Side-chain changes in a nanobody against dynein light chain Tctex-type 1

The starting design is a nanobody (VHH) modelled against a helix, a neighbouring strand and the N-terminal loop of its target, dynein light chain Tctex-type 1.

Target: MTGMEEYHNGNEGSFNSEEADNIVKECIENVVGGDDYSQSQVNKWTASIVERCLTQLVKQGKPYKYIVTCAVMQKTGAGLHTANSCYWDTAMDGSCTVRWENRTMYCVVSVFAVAIA

Starting design: ELQLVESGGGLVQAGGSLTVSCAASGFTGRILQMGWSRQAPGKERELVAAIDDDGDTNYADTVKGRFTISRDNAKNTLYLQMNSLKPEDTAMYYCAAIAIRRGGGTASTEYYWGQGTQVTVSG

Predicted starting complex, target first:
Amino acid sequence: MTGMEEYHNGNEGSFNSEEADNIVKECIENVVGGDDYSQSQVNKWTASIVERCLTQLVKQGKPYKYIVTCAVMQKTGAGLHTANSCYWDTAMDGSCTVRWENRTMYCVVSVFAVAIA
Amino acid sequence: ELQLVESGGGLVQAGGSLTVSCAASGFTGRILQMGWSRQAPGKERELVAAIDDDGDTNYADTVKGRFTISRDNAKNTLYLQMNSLKPEDTAMYYCAAIAIRRGGGTASTEYYWGQGTQVTVSG
Repeated sequence: MTGMEEYHNGNEGSFNSEEADNIVKECIENVVGGDDYSQSQVNKWTASIVERCLTQLVKQGKPYKYIVTCAVMQKTGAGLHTANSCYWDTAMDGSCTVRWENRTMYCVVSVFAVAIA
Repeated sequence: ELQLVESGGGLVQAGGSLTVSCAASGFTGRILQMGWSRQAPGKERELVAAIDDDGDTNYADTVKGRFTISRDNAKNTLYLQMNSLKPEDTAMYYCAAIAIRRGGGTASTEYYWGQGTQVTVSG
């Protein structure tokens, strides 16, 4: 609801990618922490990360609809490269991608924020 | 799909009290926030009150101290207790919710609105 309040107050709607980046990093750490890659846990981890990210992003009170994606990949010597492309309002909409890793895995989270008109 | 149904609106005299309710049903996701907005004839819709899933509340300045938002999680019902009502509070009151939609490794927020319940304050 704070997002709806911000919209009514007429706040500048520019997306703060640094704040979102920090939220995402903390969400990843809280879910996977210091664990090694685990095939039995990875589905639970991805679900938890996206839910925690959405919960924290909504609490910022900014007038956005959010989409969050999460991918976890075991480190096996193969590289991982990702890209995103969006057609939207560049003045109002925003995104960030966090590429996190530990010794055994990569975790890539993308946040897309679409301003509520 | 999440459905929101408001009830409890009606006619009340200035200085009186009224409680409006919003029943949530049919959802398959997690509700992150619920709230009330209102729209008077000829005016823009305005946020009145909100409550998030950990119980934090927020109120418009025009209703602080007079209105109380609350949520009964067991019944999936949102309430707005309105006290010390003024003619300026006359409006259609809409329930709203922000919920999570999930699909595989992706999640998004979705916004839901009810059809509204009329509150009329006379005098």

Numbering is sequential along each chain and follows no antibody scheme. Binder residues L32, Q33, I98 and I100 cover the target helix around L54 and V58, while binder R30 and R102 form salt bridges with target E51. In CDR3, A107, T109 and Y111 hydrogen-bond to the backbone of the target strand. All structures and outcomes here are computed, with each effect judged at the predicted interface rather than measured.

1. Q: What does Q33K/S108Y do to the starting design? A: The predicted effect is positive, and this variant becomes the current lead. Binder K33 keeps glutamine's contact with target V58 and also reaches target M4, while Y108 lies against target I67 as serine did. Both larger side chains may bury more surface, but their contributions cannot be separated.

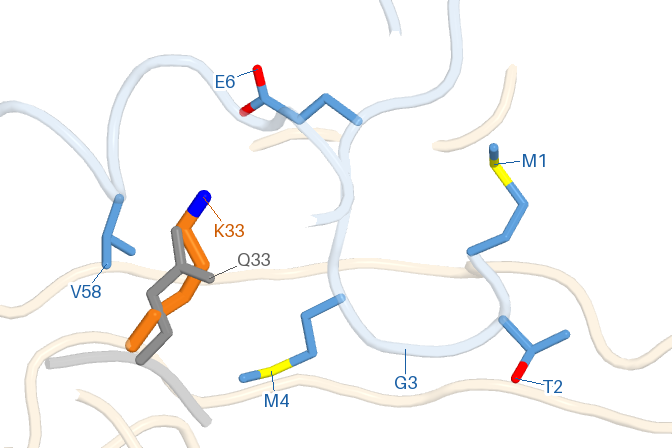
Q33K near target M4, E6 and V58, with the old side chain in gray, the new one in orange and target residues in blue. These views use one predicted model apiece and draw its polar contacts as dashes; the description keeps to bonds found in a majority of the models.

2. Q: How does T109L fare? A: It is predicted to weaken binding greatly and is dropped. Binder T109 hydrogen-bonds to the backbone of target Y66 through both its main chain and its hydroxyl. The variant has no reliable placement, plausibly because leucine removes that hydroxyl and adds bulk beside the strand.

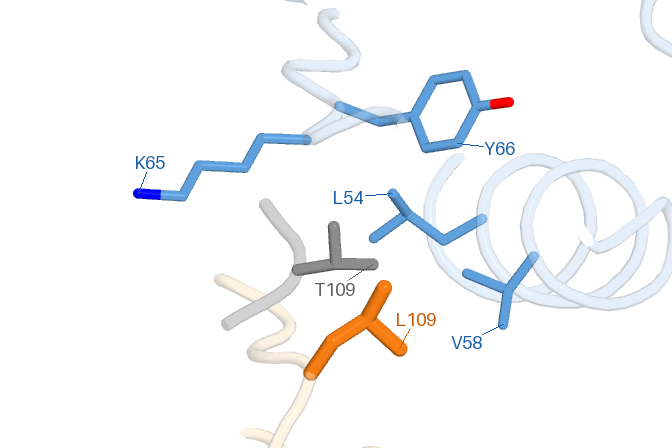
T109L beside target L54, K65 and Y66.

3. Q: What follows from K33V/A107I? A: Predicted affinity decreases sharply, so the current lead stands. Binder K33 touched target M4 and V58, and A107 met target V50 while pairing with the V68 backbone. Now no dependable pose emerges. Valine may be too short, isoleucine too bulky, or both.

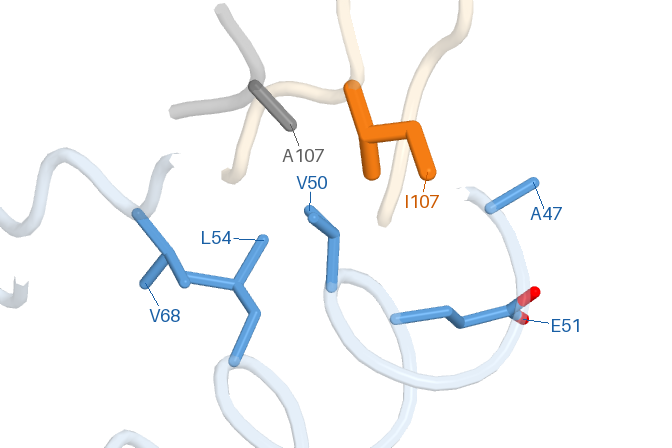
A107I with target V50, L54 and V68.

4. Q: What is the effect of D52Y in CDR2? A: It is predicted to improve binding and is carried forward. Aspartate only grazed target K59, whereas tyrosine rests against target V58 and K59 and hydrogen-bonds to E6. Its ring and hydroxyl seem suited to spanning the helix and N-terminal loop. Binder D56 also gains a salt bridge to target K59, and binder L47 and Y111 reach target E6 and M4, respectively.

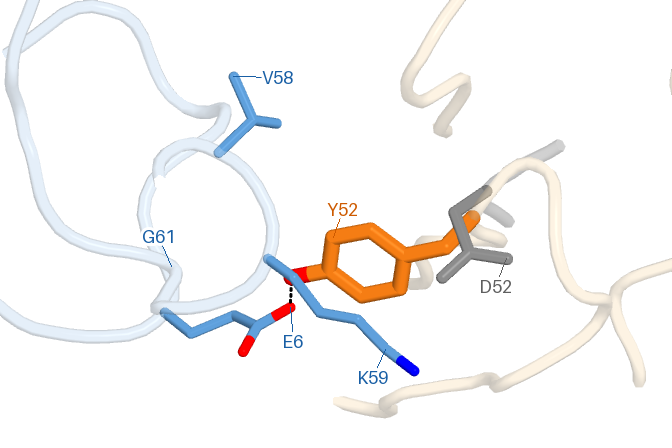
D52Y among target E6, V58 and K59.

5. Q: Does I100L alter the prediction? A: Predicted affinity is essentially unchanged, and I100 stays. Either isomer contacts target E51 and L54, suggesting some freedom of shape here. Elsewhere, binder R45 picks up target G3 while binder T109 loses target L54.

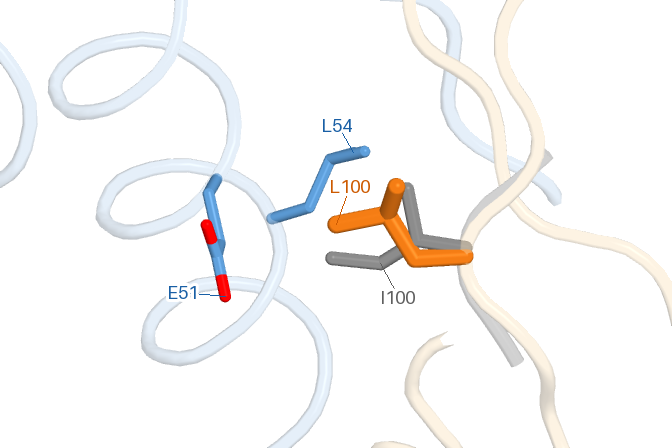
I100L next to target E51 and L54.

6. Q: What happens with I100V/Y111P? A: The predicted effect is strongly negative, and neither change is kept. Binder V100 retains target L54 but loses E51. Binder P111 touches target M1 and K65, giving up tyrosine's contacts with T2, M4 and I116 and its hydrogen bond to the Y64 backbone. Losing the ring looks costly, though valine may share the blame.

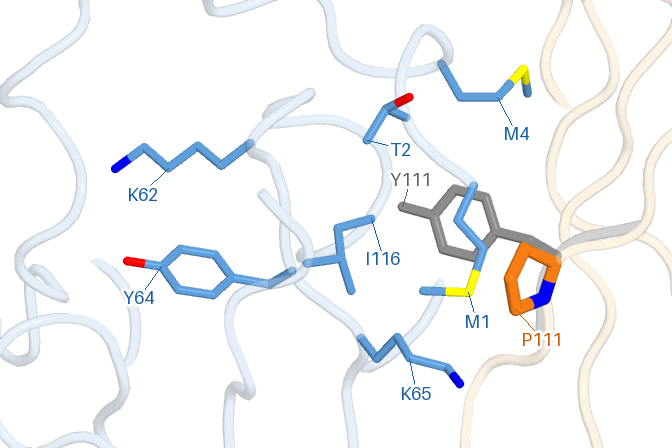
Y111P with target M1, M4, Y64, K65 and I116.

7. Q: How does T109R compare with the current lead? A: It is predicted to impair binding severely and is discarded. Threonine touched target L54 and bonded to the Y66 backbone; with arginine, the binder's position is uncertain. As in round 2, the site appears to need a small hydroxyl-bearing residue.

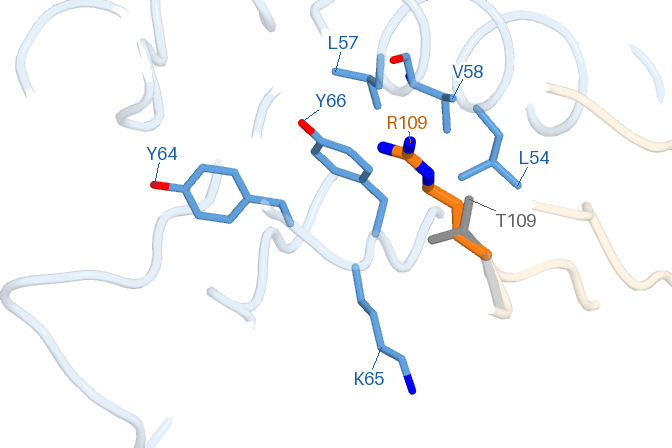
T109R laid onto the earlier design's pose, near target L54, Y64 and Y66.

8. Q: What comes of L32H/Y52R? A: Predicted affinity decreases steeply, and the pair is rejected. Binder L32 covered target L54, T55 and V58, while Y52 linked target E6 to the helix. The variant cannot be placed with confidence. Histidine may be too polar for its patch, and arginine may be repelled by target K59.

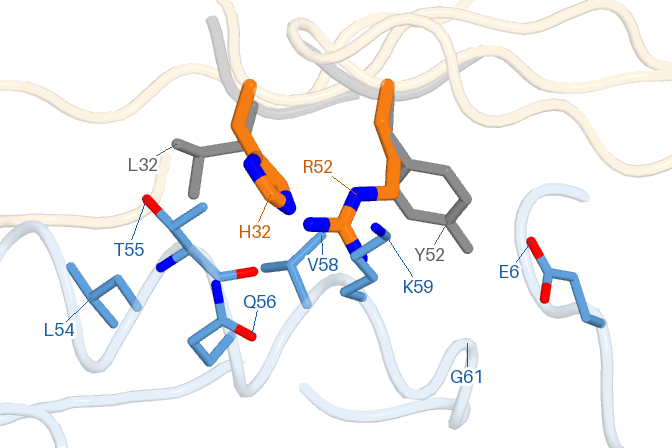
L32H/Y52R laid onto the earlier design's pose, with target E6, L54, V58 and K59.

9. Q: What does I98L/Y108S do? A: It is predicted to weaken binding greatly, leaving the current lead in place. Binder I98 contacted target M4 and V58, and Y108 contacted target I67, but no trustworthy pose remains. The starting design accommodated S108, so suspicion falls on leucine's different branching, although this round does not isolate it.

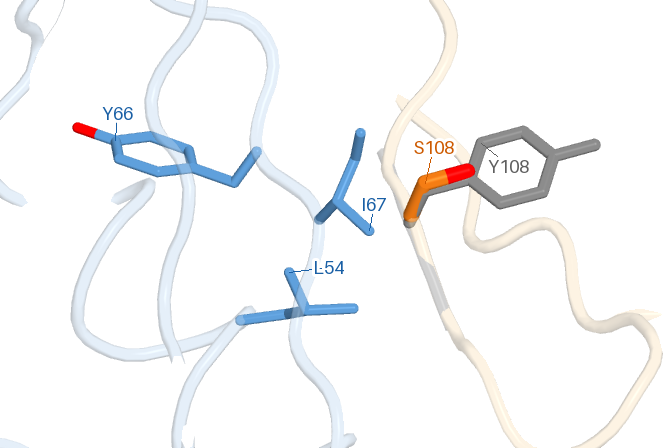
Y108S near target Y66 and I67.

10. Q: How does L32H/D53A turn out? A: The predicted effect is strongly negative, so both changes are dropped. Binder D53 only brushed target T55, whereas L32 sat on target L54, T55 and V58. The pose is again unresolved. Histidine is the common factor with round 8, which suggests, without proving, that it is responsible.

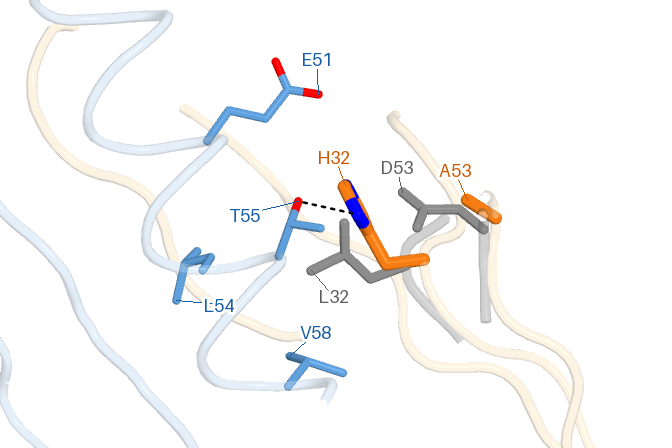
L32H/D53A with target L54, T55 and V58.

11. Q: What is the result of Y52N? A: Predicted affinity decreases greatly, and tyrosine stays. Asparagine scarcely reaches target K59 and loses V58 and E6. The bridge from binder D56 to target K59 also goes, as does packing by binder R30 and L47. A short polar group apparently cannot replace the ring's reach and surface.

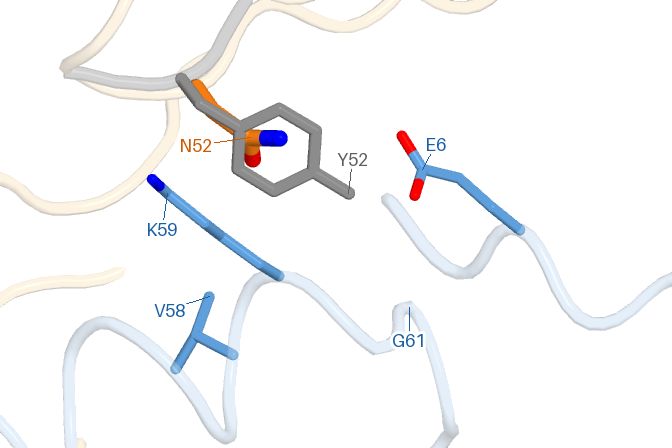
Y52N beside target E6, V58 and K59.

12. Q: What about R102N? A: The predicted effect is about neutral, and the current lead is retained. By now binder R102 only skims target A47, V50 and E51, and asparagine makes no lasting contact, so there is probably little to lose.

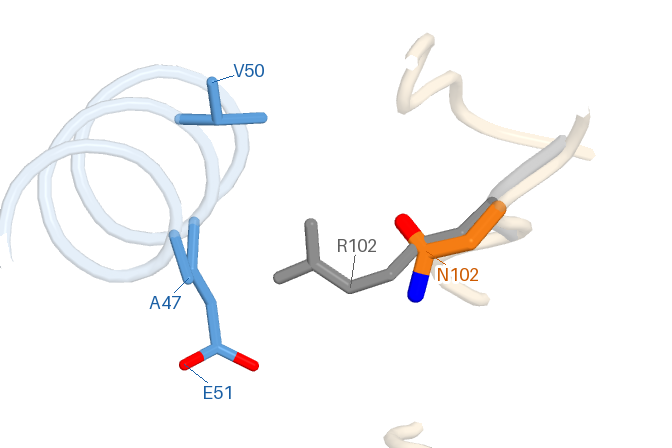
R102N near target A47, V50 and E51.

13. Q: How does the design respond to K33L/T109V? A: The pair is predicted to impair binding severely and is set aside. No convincing pose is found. Leucine cannot form the salt bridge that binder K33 now makes with target E6. Valine matches threonine's shape but lacks its hydroxyl for the target Y66 backbone. Either loss could account for the outcome.

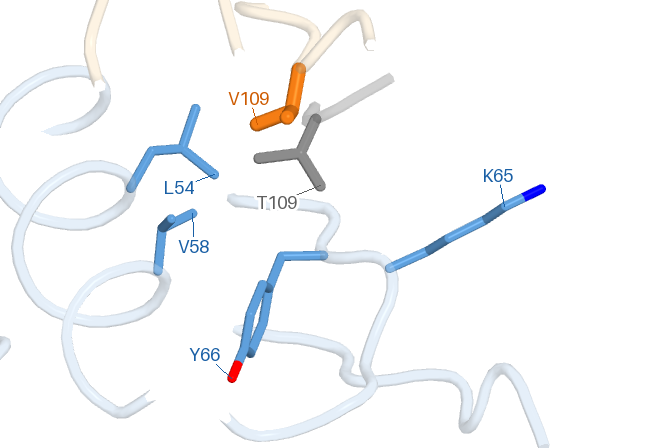
T109V with target L54, K65 and Y66.

14. Q: What follows from R30K/R102G? A: Predicted affinity increases greatly, making this the current lead. Binder K30 preserves arginine's packing and salt bridge with target E51. G102 has no stable target contact, but nearby binder G105 gains a backbone hydrogen bond with target C70. Glycine's flexibility may let CDR3 pair further along the strand, though neither change is tested alone.

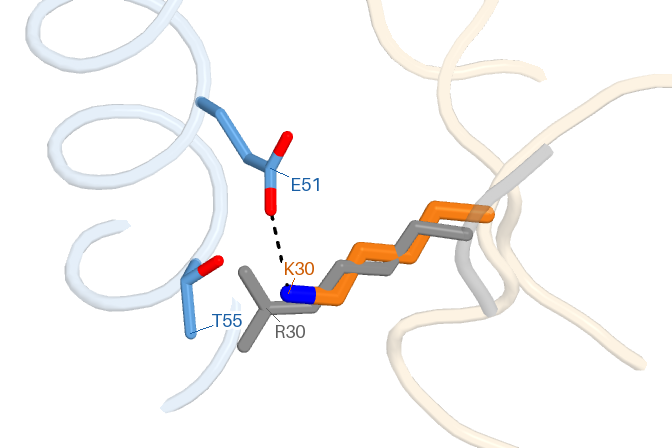
R30K beside target E51 and T55.

15. Q: What is the effect of L32R/G105N? A: It is predicted to weaken binding markedly and is not adopted. Binder R32 touches and hydrogen-bonds to target T55 but abandons L54 and V58, while N105 keeps the backbone bond to target C70. Binder E110 also loses its salt bridge with target K65. Reduced hydrophobic packing is a likely cause, though asparagine may also strain the loop.

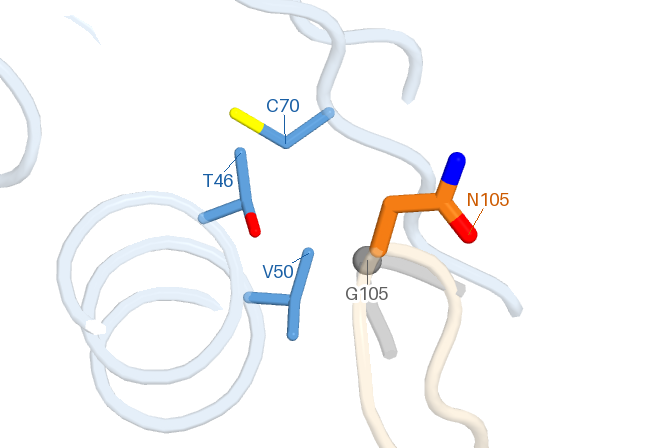
G105N with target T46, V50 and C70.

16. Q: How does K30R/L32M fare? A: The predicted effect is strongly negative, so K30 and L32 remain. Binder R30 keeps target E51 and adds a hydrogen bond to T55, and methionine touches the same residues as leucine. Binder T109 loses target L54 and binder S37 gains target G3, but the contacts do not readily explain so large a drop.

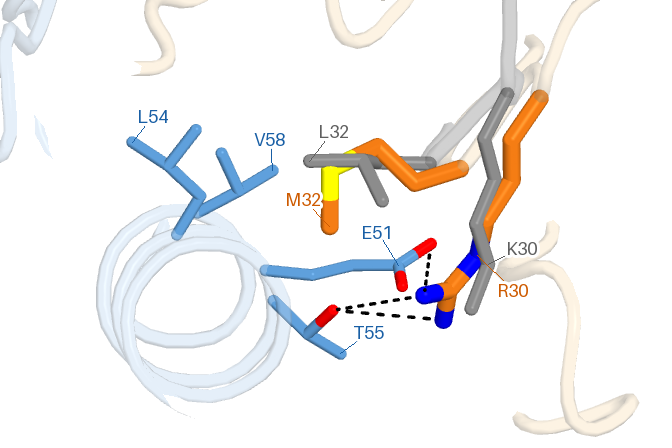
K30R/L32M near target E51, L54, T55 and V58.

17. Q: What does A107F do? A: Predicted affinity decreases sharply, and alanine is kept. Phenylalanine retains the backbone bond to target V68 and adds packing against V50, so lost contacts are not the explanation. Bulk may sit poorly beside the paired strand, which would also fit round 3.

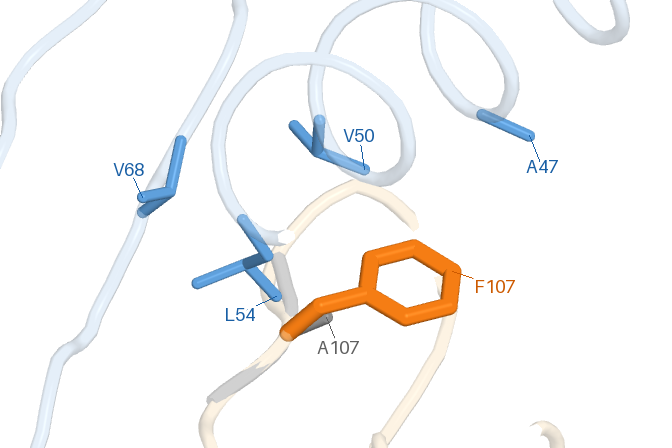
A107F among target V50, L54 and V68.

The best design comes from round 14 and carries R30K/Q33K/D52Y/R102G/S108Y. Its interface is confidently modelled, and its predicted binding is far stronger than at the start.

Final design: ELQLVESGGGLVQAGGSLTVSCAASGFTGKILKMGWSRQAPGKERELVAAIYDDGDTNYADTVKGRFTISRDNAKNTLYLQMNSLKPEDTAMYYCAAIAIRGGGGTAYTEYYWGQGTQVTVSG

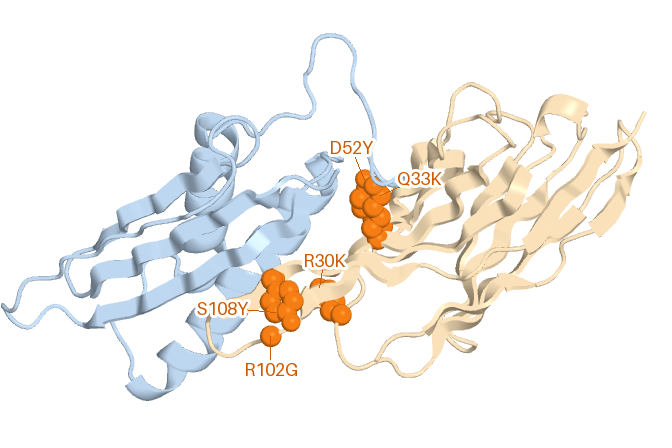
The final complex, with the target in pale blue, the binder in pale orange and side chains that differ from the start as orange spheres.

The predictions favor a binder whose CDR3 pairs with the target strand, through G105, A107 and T109 to target C70, V68 and Y66. That stretch appears to need a small residue at 107 and threonine at 109, followed by tyrosine at 111. Over target L54, V58 and M4, they favor aliphatic side chains at binder 32, 98 and 100, with leucine or isoleucine serving at 100. Around this patch, binder Y52 spans helix and loop, K30 and K33 meet target E51 and E6, and binder D54 and D56 meet target K59. Binder position 102 needs no long side chain, and glycine may help there.

The clearest things to avoid in the binder are bulk at 107 or 109 and a short polar residue at 52. On the less certain evidence of paired changes, the predictions also disfavor replacing L32, K33, I98 or Y111.